Interface edits in an antibody Fv designed against NspV

An exposed leucine, ringed by antibody side chains, marks the centre of the modelled site on the type II restriction enzyme NspV from Nostoc sp. All structures and binding effects described here are computed predictions, not experimental measurements.

Target sequence: TILTIEALRTEAAIFSAAESIHPEPLLYGVTDGKAVGTYIEQKFRLYLKEHYEFVQGNSASGIDFPGLLVDVKVTSIRQPQSSCPFKSARQKIFGLGYSLLIFVYDKIDNSTNRTATLNILHTIYVSAERTADFQMTRGIRNILANEGNKDDLIAFMSDRNLPVDEIEAGNVADEILRNPPMQGFLTISNALQWRLQYGRVIERAGQEDGILTVYRNNP

Starting Fv: VH: QVQLVESGGGVVQPGRSLRLSCTASGFTFSDYAMHWVRQAPAKGLEWVAVIWYDGSNKWYADSVKGRFTFSRDNSQDTLYLQLNSLRPEDTAVYYCARHPLYSGSKYGAFDIWGQGTMVTVSS VL: AIRMTQSPSSFSASTGDRVTITCRASQDISSYVAWYQQKSGKAPKFLIYAASTLQSGVPSRFSGSGSGTDFTLTINSLQSEDFATYYCQQYYSTPYTFGQGTRVEIT

Co-folded model of the target and the binder:
């Protein structure tokens, strides 16, 4: 069966529910969040391979489901963030260029039983146009609402230290005027790669177009 | 077909070392955690060690901890078990076994086994 | 470590017999039990997982049951190829552990 975004979301919900009760003895005592995340991403891909056909991501493609333009992120509720490769400063304004499927877990070790459980608390689908930076897009949309011009946009991008040169800033400002961005809901900060923070999408899932609750564990 | 083939067994004196290998074919090796399980002559099965799909984490049975080292080379689809400070009680057939990372509720069971390689430790 | 205790350690049976092997865990392990068949000189063969689910290709005369601490493997009509040693294994936590084995012999 060919994997669709609708099937991906449905299967992610089923997978999330199963992880809350399935023991993970190989995660007992593992404290590295990156290691936990990669382990679960691999497990989810193998889960899908049993019933679906899809183009699988690799290091060259940079995302997990390139045929669907979806990337999977696995993160802890205690600090819900991850990184992705920097491609362009435009991503803070117009979005990453792909959608996100985000698993938010709380890992519980049981020392008596020497096993662990990954309690998936939230699974969220964020459409590509909502993956832009919240503060950057809010500021730009306010400038446009107040009939701001190209120079106002360039000044704002400079004030926020958007990593663009003068020529690129002008091109981005022109693009904004032609195609105003939607409100983004990530927090994106610059480090060696983009640092994506998910607190806002966790809070607003199911309340915003393009930020869908796929699964939620209601204790 | 899906296959695991162990090698490197032999007869050695106590205190010596051996290196066992397990070569995988017919499946995507880097998708799976892998195990070693051993069986002493005319005895039951004993779990020895597990290694994650990428080699980043490993666990050992108490009986071998500190003496055995498990590794994998995903570019060669091969597992290695370094057996150091061998003792007579390490005498066994050593099997490598595949651990499906996820396949319904059989996660953690050993779905594919090799034929085994014999290690004999005697003076 | 979780101890897995099988009983009996061995017994004799005839073709057609109903055979029952039990396995007791030293603590609650939910349904995370697998069963293996091993013939002399061969590697173990995977039969059952999740206490009761048959692996693909395993004859329907094999069945498993149990949850918590007590588990059972049943062979409803023993065939000549079923004379072997059977092992239970818990996969609830590391170290993974096996029962000591039950040898089913021909009468």
């Amino acid at each position: 069966t060919i994997l669709t975004i609708e099937a991906l979301r449905t299967e992610a919900a089923i997978f999330s529910a199963a992880e809350s009760i399935h023991p993970e003895p190989l995660l007992y005592g593992v404290t590295d969040g990156k290691a936990v995340g990669t382990y679960i991403e691999q497990k989810f891909r193998l889960y899908l391979k049993e019933h679906y056909e899809f183009v699988q991501g690799n290091s060259a493609s940079g995302i997990d489901f390139p045929g669907l333009l979806v990337d999977v992120k696995v993160t802890s509720i205690r600090q819900p963030q991850s990184s992705c490769p920097f491609k362009s400063a435009r991503q803070k304004i117009f979005g990453l260029g792909y959608s996100l499927l985000i698993f938010v877990y709380d890992k519980i070790d049981n020392s008596t039983n020497r096993t662990a459980t990954l309690n998936i608390l939230h699974t969220i689908y964020v459409s590509a146009e909502r993956t832009a930076d919240f503060q950057m897009t809010r500021g730009i949309r306010n400038i446009l609402a107040n009939e701001g011009n190209k120079d106002d946009l360039i000044a704002f991008m400079s004030d926020r230290n958007l990593p663009v040169d003068e020529i690129e800033a002008g091109n981005v400002a022109d693009e904004i005027l032609r195609n105003p961005p939607m409100q983004g809901f990530l927090t994106i900060s610059n480090a060696l790669q983009w640092r994506l923070q998910y607190g806002r999408v966790i809070e607003r899932a199911g309340q915003e177009d393009g930020i869908l609750t796929v699964y939620r564990n209601n204790p | 077909q899906v296959q695991l083939v162990e090698s490197g067994g032999g007869v050695v004196q106590p205190g010596r070392s051996l290196r066992l290998s397990c070569t995988a074919s017919g499946f995507t090796f880097s998708d799976y955690a892998m195990h070693w399980v051993r069986q002493a002559p005319a005895k039951g099965l004993e779990w020895v060690a597990v290694i994650w799909y990428d080699g980043s984490n490993k666990w050992y049975a108490d009986s071998v901890k500190g003496r055995f080292t498990f590794s994998r080379d995903n570019s060669q689809d091969t597992l290695y078990l370094q057996l150091n400070s061998l003792r007579p009680e390490d005498t066994a057939v050593y099997y490598c076994a595949r651990h499906p990372l996820y396949s319904g509720s059989k996660y953690g069971a050993f779905d594919i086994w090799g034929q085994g390689t014999m290690v004999t430790v005697s003076s | 470590a979780i101890r897995m205790t099988q009983s009996p350690s061995s017994f004799s049976a005839s073709t057609g017999d109903r055979v029952t092997i039990t396995c007791r865990a030293s603590q609650d392990i939910s349904s995370y039990v697998a069963w293996y068949q091993q013939k002399s000189g061969k590697a173990p063969k995977f039969l059952i997982y999740a206490a009761s689910t048959l692996q693909s290709g395993v004859p329907s005369r094999f069945s498993g049951s149990g949850s918590g601490t007590d588990f059972t493997l049943t062979i409803n009509s023993l065939q000549s190829e079923d004379f072997a040693t059977y092992y239970c294994q818990q996969y609830y936590s590391t170290p993974y552990t096996f029962g000591q084995g039950t040898r089913v012999e021909i009468t």

Binder residues are labelled HC (heavy chain) or LC (light chain) and numbered sequentially along each chain; unlabelled residues belong to the target. Initially, HC Val50, Trp52, Trp59 and His99 surround target Leu26, HC Tyr53 and Leu101 lie against the helix bearing target Tyr39, and the LC loops meet His22, Pro23, Pro25 and Asn113 to Thr115. Each variant is built on and compared with the template, the best design so far.

Variant 1 changes LC tyrosine 32 and LC threonine 94 to glutamine, and predicted binding is greatly reduced. In the template, LC Tyr32 hydrogen bonds to His22 and rests on Pro23, while the LC Thr94 backbone bonds to Arg114. The variant cannot be placed reliably on the target. Loss of the aromatic contact is a plausible cause, but the edits are not separated. Neither is kept.

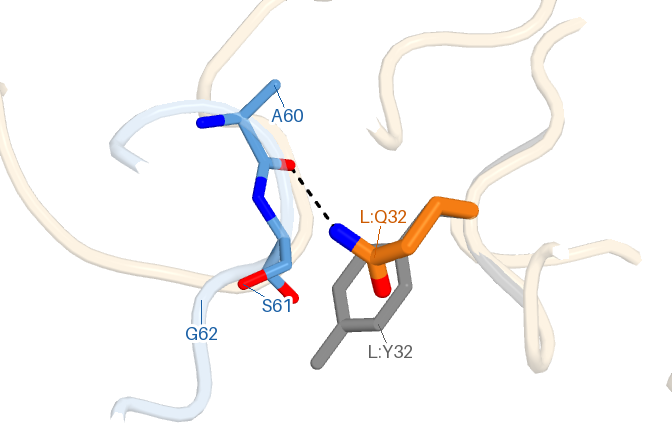
LC tyrosine 32 (gray) to glutamine (orange), with the old binder overlaid on the new pose and target Ala60, Ser61 and Gly62 in blue. Throughout, dashed lines are the polar contacts of just the one model drawn; the description keeps to bonds found in a majority of the models.

Variant 2, HC tryptophan 59 to tyrosine with LC alanine 50 to tryptophan, severely underperforms in silico. HC Trp59 had covered Leu26 and Val30, whereas LC Ala50 had no stable target contact. No trustworthy pose emerges to show what replaces these contacts, and the template stands.

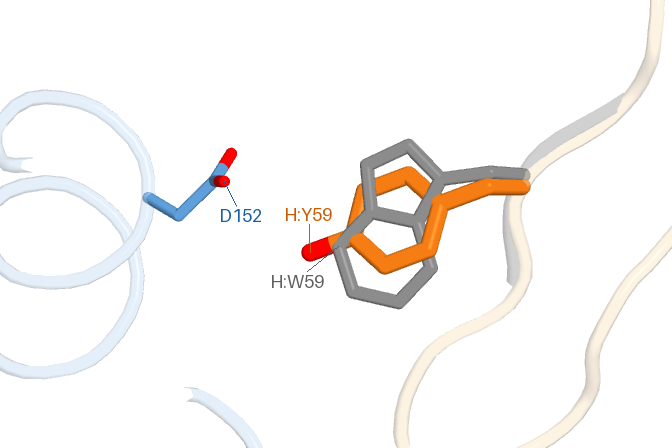
HC tryptophan 59 to tyrosine, with the old binder overlaid on the new pose and target Asp152 drawn.

Variant 3 pairs HC tryptophan 59 to tyrosine with HC lysine 106 to arginine and is predicted to be slightly beneficial. HC Tyr59 gives up Val30 but stays against Leu26 and hydrogen bonds to the backbone of Leu26 and Tyr28, a role suited to its hydroxyl. HC Arg106 forms a salt bridge with Glu50 that lysine lacked. Either could help, and tolerance of this tyrosine suggests that bulky LC Trp50 was the liability in variant 2. Both edits enter the template.

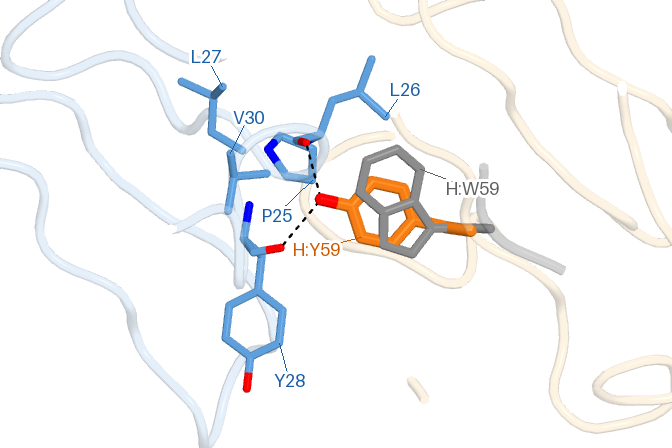
HC tryptophan 59 to tyrosine beside target Leu26, Tyr28 and Val30.

Variant 4 changes HC serine 56 to aspartate and HC arginine 106 to lysine, which is expected to reduce affinity sharply. HC Ser56 had no lasting contact, while HC Arg106 paired with Glu50. Without a dependable pose, the added negative charge and the removed arginine both remain suspects. The edits are discarded.

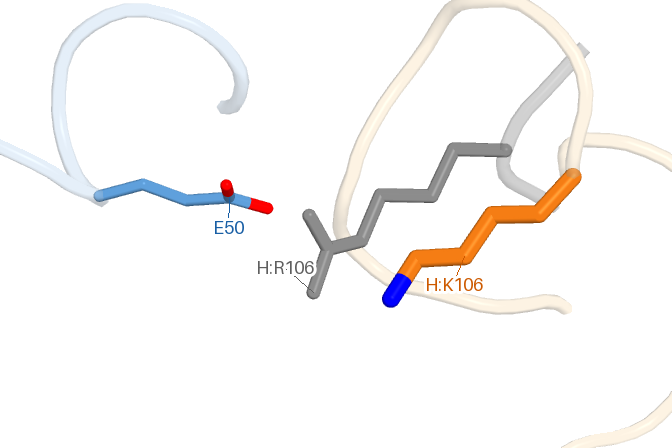
HC arginine 106 to lysine, with target Glu50.

Variant 5, HC serine 30 to asparagine with LC tyrosine 96 to lysine, is predicted to diminish binding greatly and is dropped. HC Ser30 only grazed Gln42, but LC Tyr96 lay against Pro25. The new pose is uncertain, though replacing a ring with a charge beside a nonpolar proline is plausibly costly.

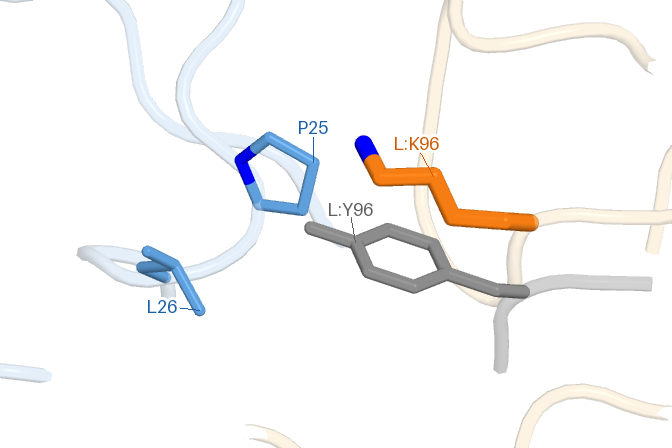
LC tyrosine 96 to lysine, with target Pro25 and Leu26.

Variant 6 combines HC alanine 33 to tyrosine, HC arginine 106 to lysine and HC glycine 108 to aspartate. Predicted binding is essentially unchanged, so the template stays. HC Tyr33 reaches Leu26 and Tyr39, where alanine only brushed Leu26. However, the Glu50 salt bridge disappears, HC Asp108 sits near the like-charged Glu24, and HC Trp52 loses Leu26 and Val30. Gains and losses may cancel.

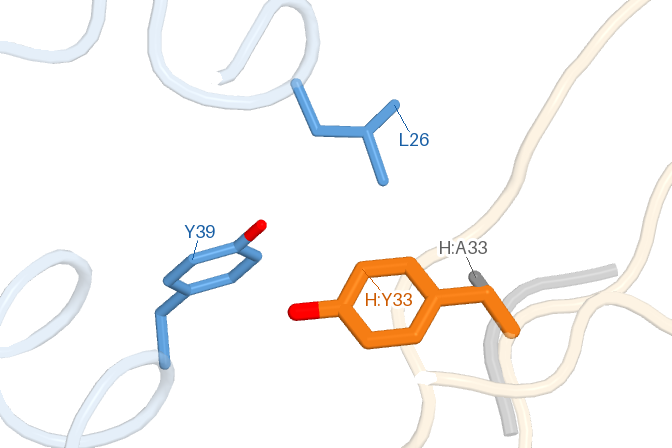
HC alanine 33 to tyrosine beside target Leu26 and Tyr39.

Variant 7, HC arginine 106 to lysine with HC tyrosine 107 to tryptophan, slightly outperforms the template in silico. The larger ring of HC Trp107 settles against His22 and Pro23, where the template's tyrosine had no persistent contact. The Glu50 salt bridge is again lost and appears dispensable, which points to HC Asp56 as the likelier problem in variant 4. Both edits are carried forward.

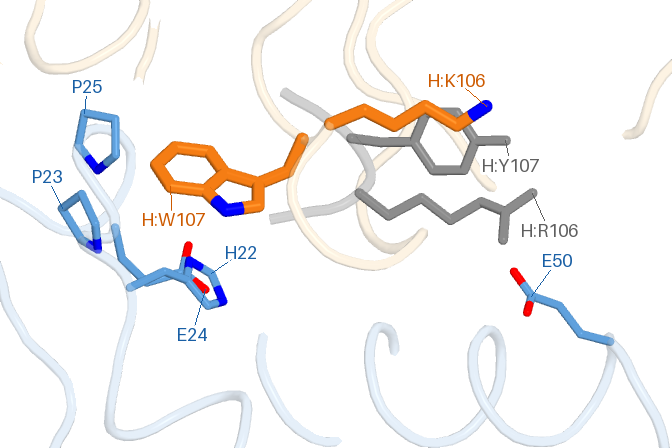
HC tyrosine 107 to tryptophan and arginine 106 to lysine, with target His22 to Pro25 and Glu50.

Variant 8 changes HC alanine 33 to phenylalanine, HC asparagine 57 to isoleucine, HC tryptophan 107 to tyrosine, LC serine 30 to arginine and LC tyrosine 96 to phenylalanine. The set is predicted to boost binding and becomes the template. HC Phe33 meets Leu26 and Tyr39, and LC Phe96 adds Leu26 to the existing Pro25 contact. Previously idle positions also engage: HC Ile57 rests on Val30, and LC Arg30 hydrogen bonds to the Ile21 backbone. HC Tyr107 keeps His22 but not Pro23, and HC Trp52 no longer lies against Leu26. Fuller nonpolar coverage around Leu26 and Val30 probably helps, although no single edit can be credited.

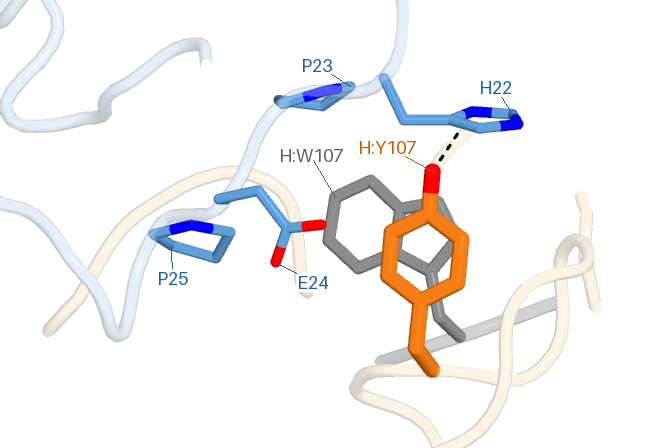
HC tryptophan 107 to tyrosine beside target His22 to Pro25.

Variant 9, HC histidine 99 to arginine with HC serine 103 to methionine, is predicted to be deleterious and is not kept. HC Arg99 trades the histidine's Leu26 contact for a salt bridge with Glu24, and the LC Tyr92 backbone loses its bond to Thr115. HC Met103 finds no stable partner, where serine skimmed Phe15, Lys43 and Tyr47. A long, charged side chain may be a poor exchange for packing beside the central leucine.

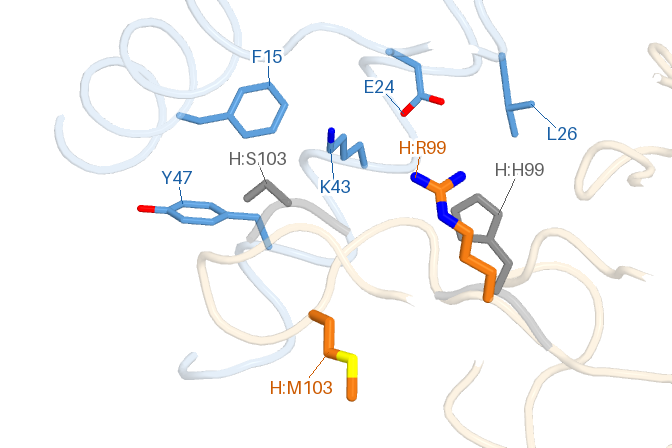
HC histidine 99 to arginine and serine 103 to methionine, with target Phe15, Glu24, Leu26 and Tyr47.

Variant 10 changes only LC tyrosine 91 to tryptophan, and predicted binding is slightly improved. Both rings make only marginal contact with Pro25, and some contacts elsewhere lapse, including that of HC His99 with Leu26. The contacts do not explain the gain. LC Trp91 joins the template.

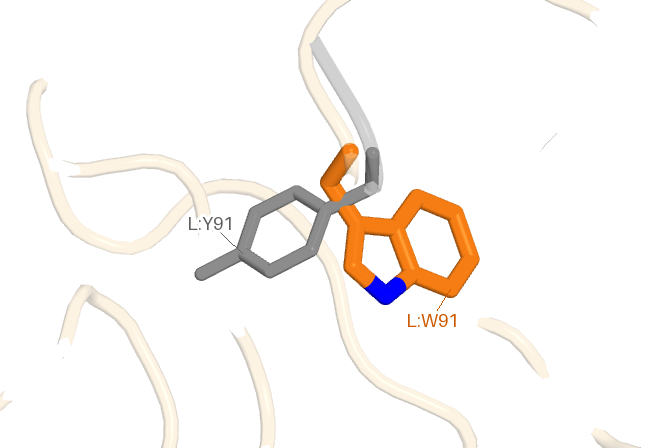
LC tyrosine 91 to tryptophan, with no target residue near enough to draw.

Variant 11, HC tyrosine 102 to arginine with HC serine 103 to methionine, is expected to enhance affinity. HC Arg102, like the tyrosine, only skirts Glu19 and Lys43. HC Met103 now lies across Phe15, Ala18, Glu19 and Tyr47, a largely nonpolar helical patch that the template's serine left open. HC Tyr107 also gains Leu26, and LC Tyr32 bonds to His22. Because the same methionine was unengaged in variant 9, its fit probably depends on the surrounding residues. Both edits are adopted.

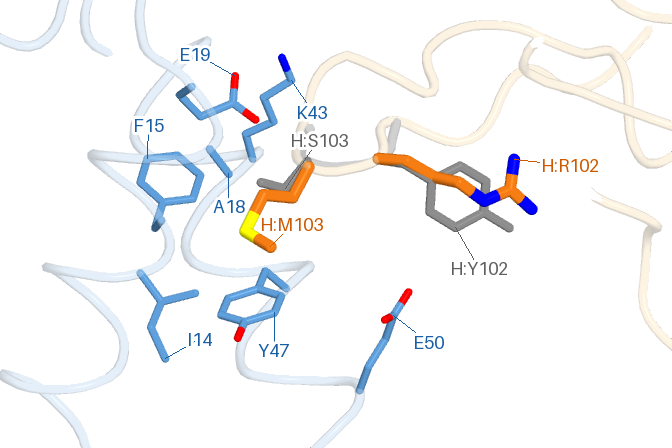
HC serine 103 to methionine and tyrosine 102 to arginine, with target Phe15, Ala18, Glu19, Lys43 and Tyr47.

Variant 12 changes HC methionine 103 to leucine, HC serine 105 to proline and LC tryptophan 91 to tyrosine. It slightly underperforms in silico and is set aside. HC Leu103 covers the same patch as methionine, and LC Tyr91 remains peripheral. HC Pro105 loses serine's faint contacts with Ala18 and His22. Although HC Arg102 gains a salt bridge with Glu50, the HC Gly104 backbone releases Glu19 and HC Tyr107 leaves Leu26. A small loop shift or the LC reversion could account for the deficit.

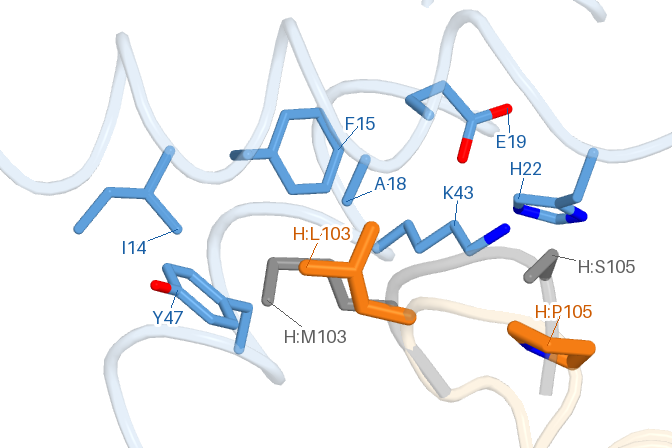
HC methionine 103 to leucine and serine 105 to proline, with target Phe15, Ala18, Glu19, His22 and Tyr47.

Variant 13, HC methionine 103 to arginine alone, is predicted to diminish binding. HC Arg103 still meets Phe15, Ala18 and Tyr47 and adds a hydrogen bond to Tyr47, but loses Glu19. HC Tyr107 leaves Pro25 and Leu26, and LC Tyr32 loses its His22 bond. The patch seems to prefer an uncharged, hydrophobic side chain, and methionine is retained.

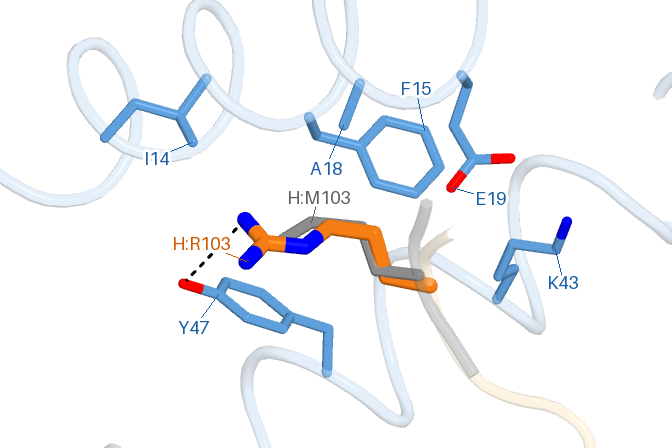
HC methionine 103 to arginine beside target Phe15, Ala18, Glu19 and Tyr47.

Variant 14 combines HC serine 105 to proline, HC lysine 106 to aspartate and LC tryptophan 91 to tyrosine, and is predicted to be roughly neutral. HC Pro105 makes firmer contact with His22 than serine did, while HC Val50 and Tyr107 lose target Leu26. LC Tyr91 stays marginal, and HC position 106 is unengaged with either charge, which may be why the reversal is tolerated. The template is unaltered.

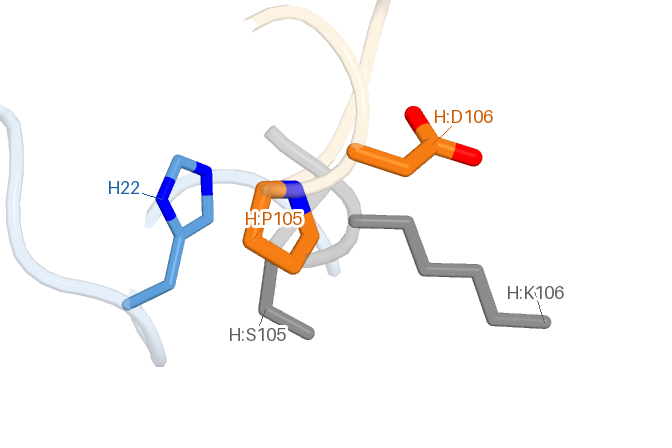
HC serine 105 to proline and lysine 106 to aspartate, with target His22.

Variant 15 changes LC serine 93 to valine, leaving predicted binding about unchanged. Both small side chains rest against Arg114, so the extra hydrophobicity apparently adds little. HC Tyr53 and Tyr107 exchange some contacts without evident net effect. The edit is not adopted.

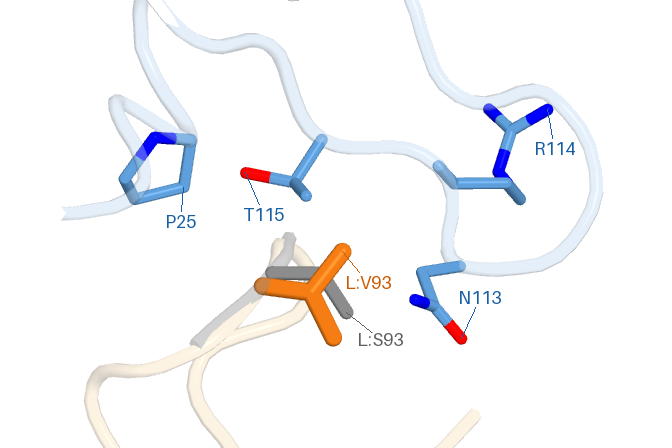
LC serine 93 to valine, with target Pro25 and Asn113 to Thr115.

Variant 11 is the best design overall, with a confidently modelled interface and predicted binding far above that of the starting Fv. Its new residues are HC Phe33, Ile57, Tyr59, Arg102 and Met103, and LC Arg30, Trp91 and Phe96.

Final Fv: VH: QVQLVESGGGVVQPGRSLRLSCTASGFTFSDYFMHWVRQAPAKGLEWVAVIWYDGSIKYYADSVKGRFTFSRDNSQDTLYLQLNSLRPEDTAVYYCARHPLRMGSKYGAFDIWGQGTMVTVSS VL: AIRMTQSPSSFSASTGDRVTITCRASQDIRSYVAWYQQKSGKAPKFLIYAASTLQSGVPSRFSGSGSGTDFTLTINSLQSEDFATYYCQQWYSTPFTFGQGTRVEIT

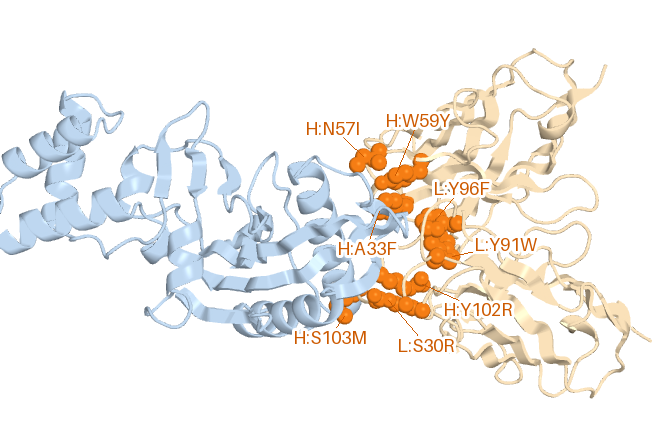
The final complex, with the target pale blue, the binder pale orange and side chains that differ from the start as orange spheres.

The predictions favor an aromatic and aliphatic enclosure around target Pro25, Leu26, Val30 and Tyr39, supplied by HC Phe33, Val50, Trp52, Ile57, Tyr59 and Tyr107 and by LC Phe96. They also favor hydrophobic side chains against the helices, with HC Leu101 on Tyr39 and Leu46 and HC Met103 on Phe15, Ala18 and Tyr47. Polar anchors complete the modelled interface: HC Tyr53 and Tyr59 bond to target backbone, LC Tyr32 bonds to His22, and HC Asp31 pairs with Arg45 and Lys49. The backbones of LC Tyr92 and Thr94 hold target Thr115 and Arg114.

HC position 106 and LC position 93 appear tolerant. The predictions disfavor arginine at HC 103 and, less certainly because the edits came in pairs, positive charges at HC 99 or LC 96, aspartate at HC 56, tryptophan at LC 50 and glutamines at LC 32 and 94. On this surface, a new salt bridge or hydrogen bond does not appear to repay lost packing around Leu26.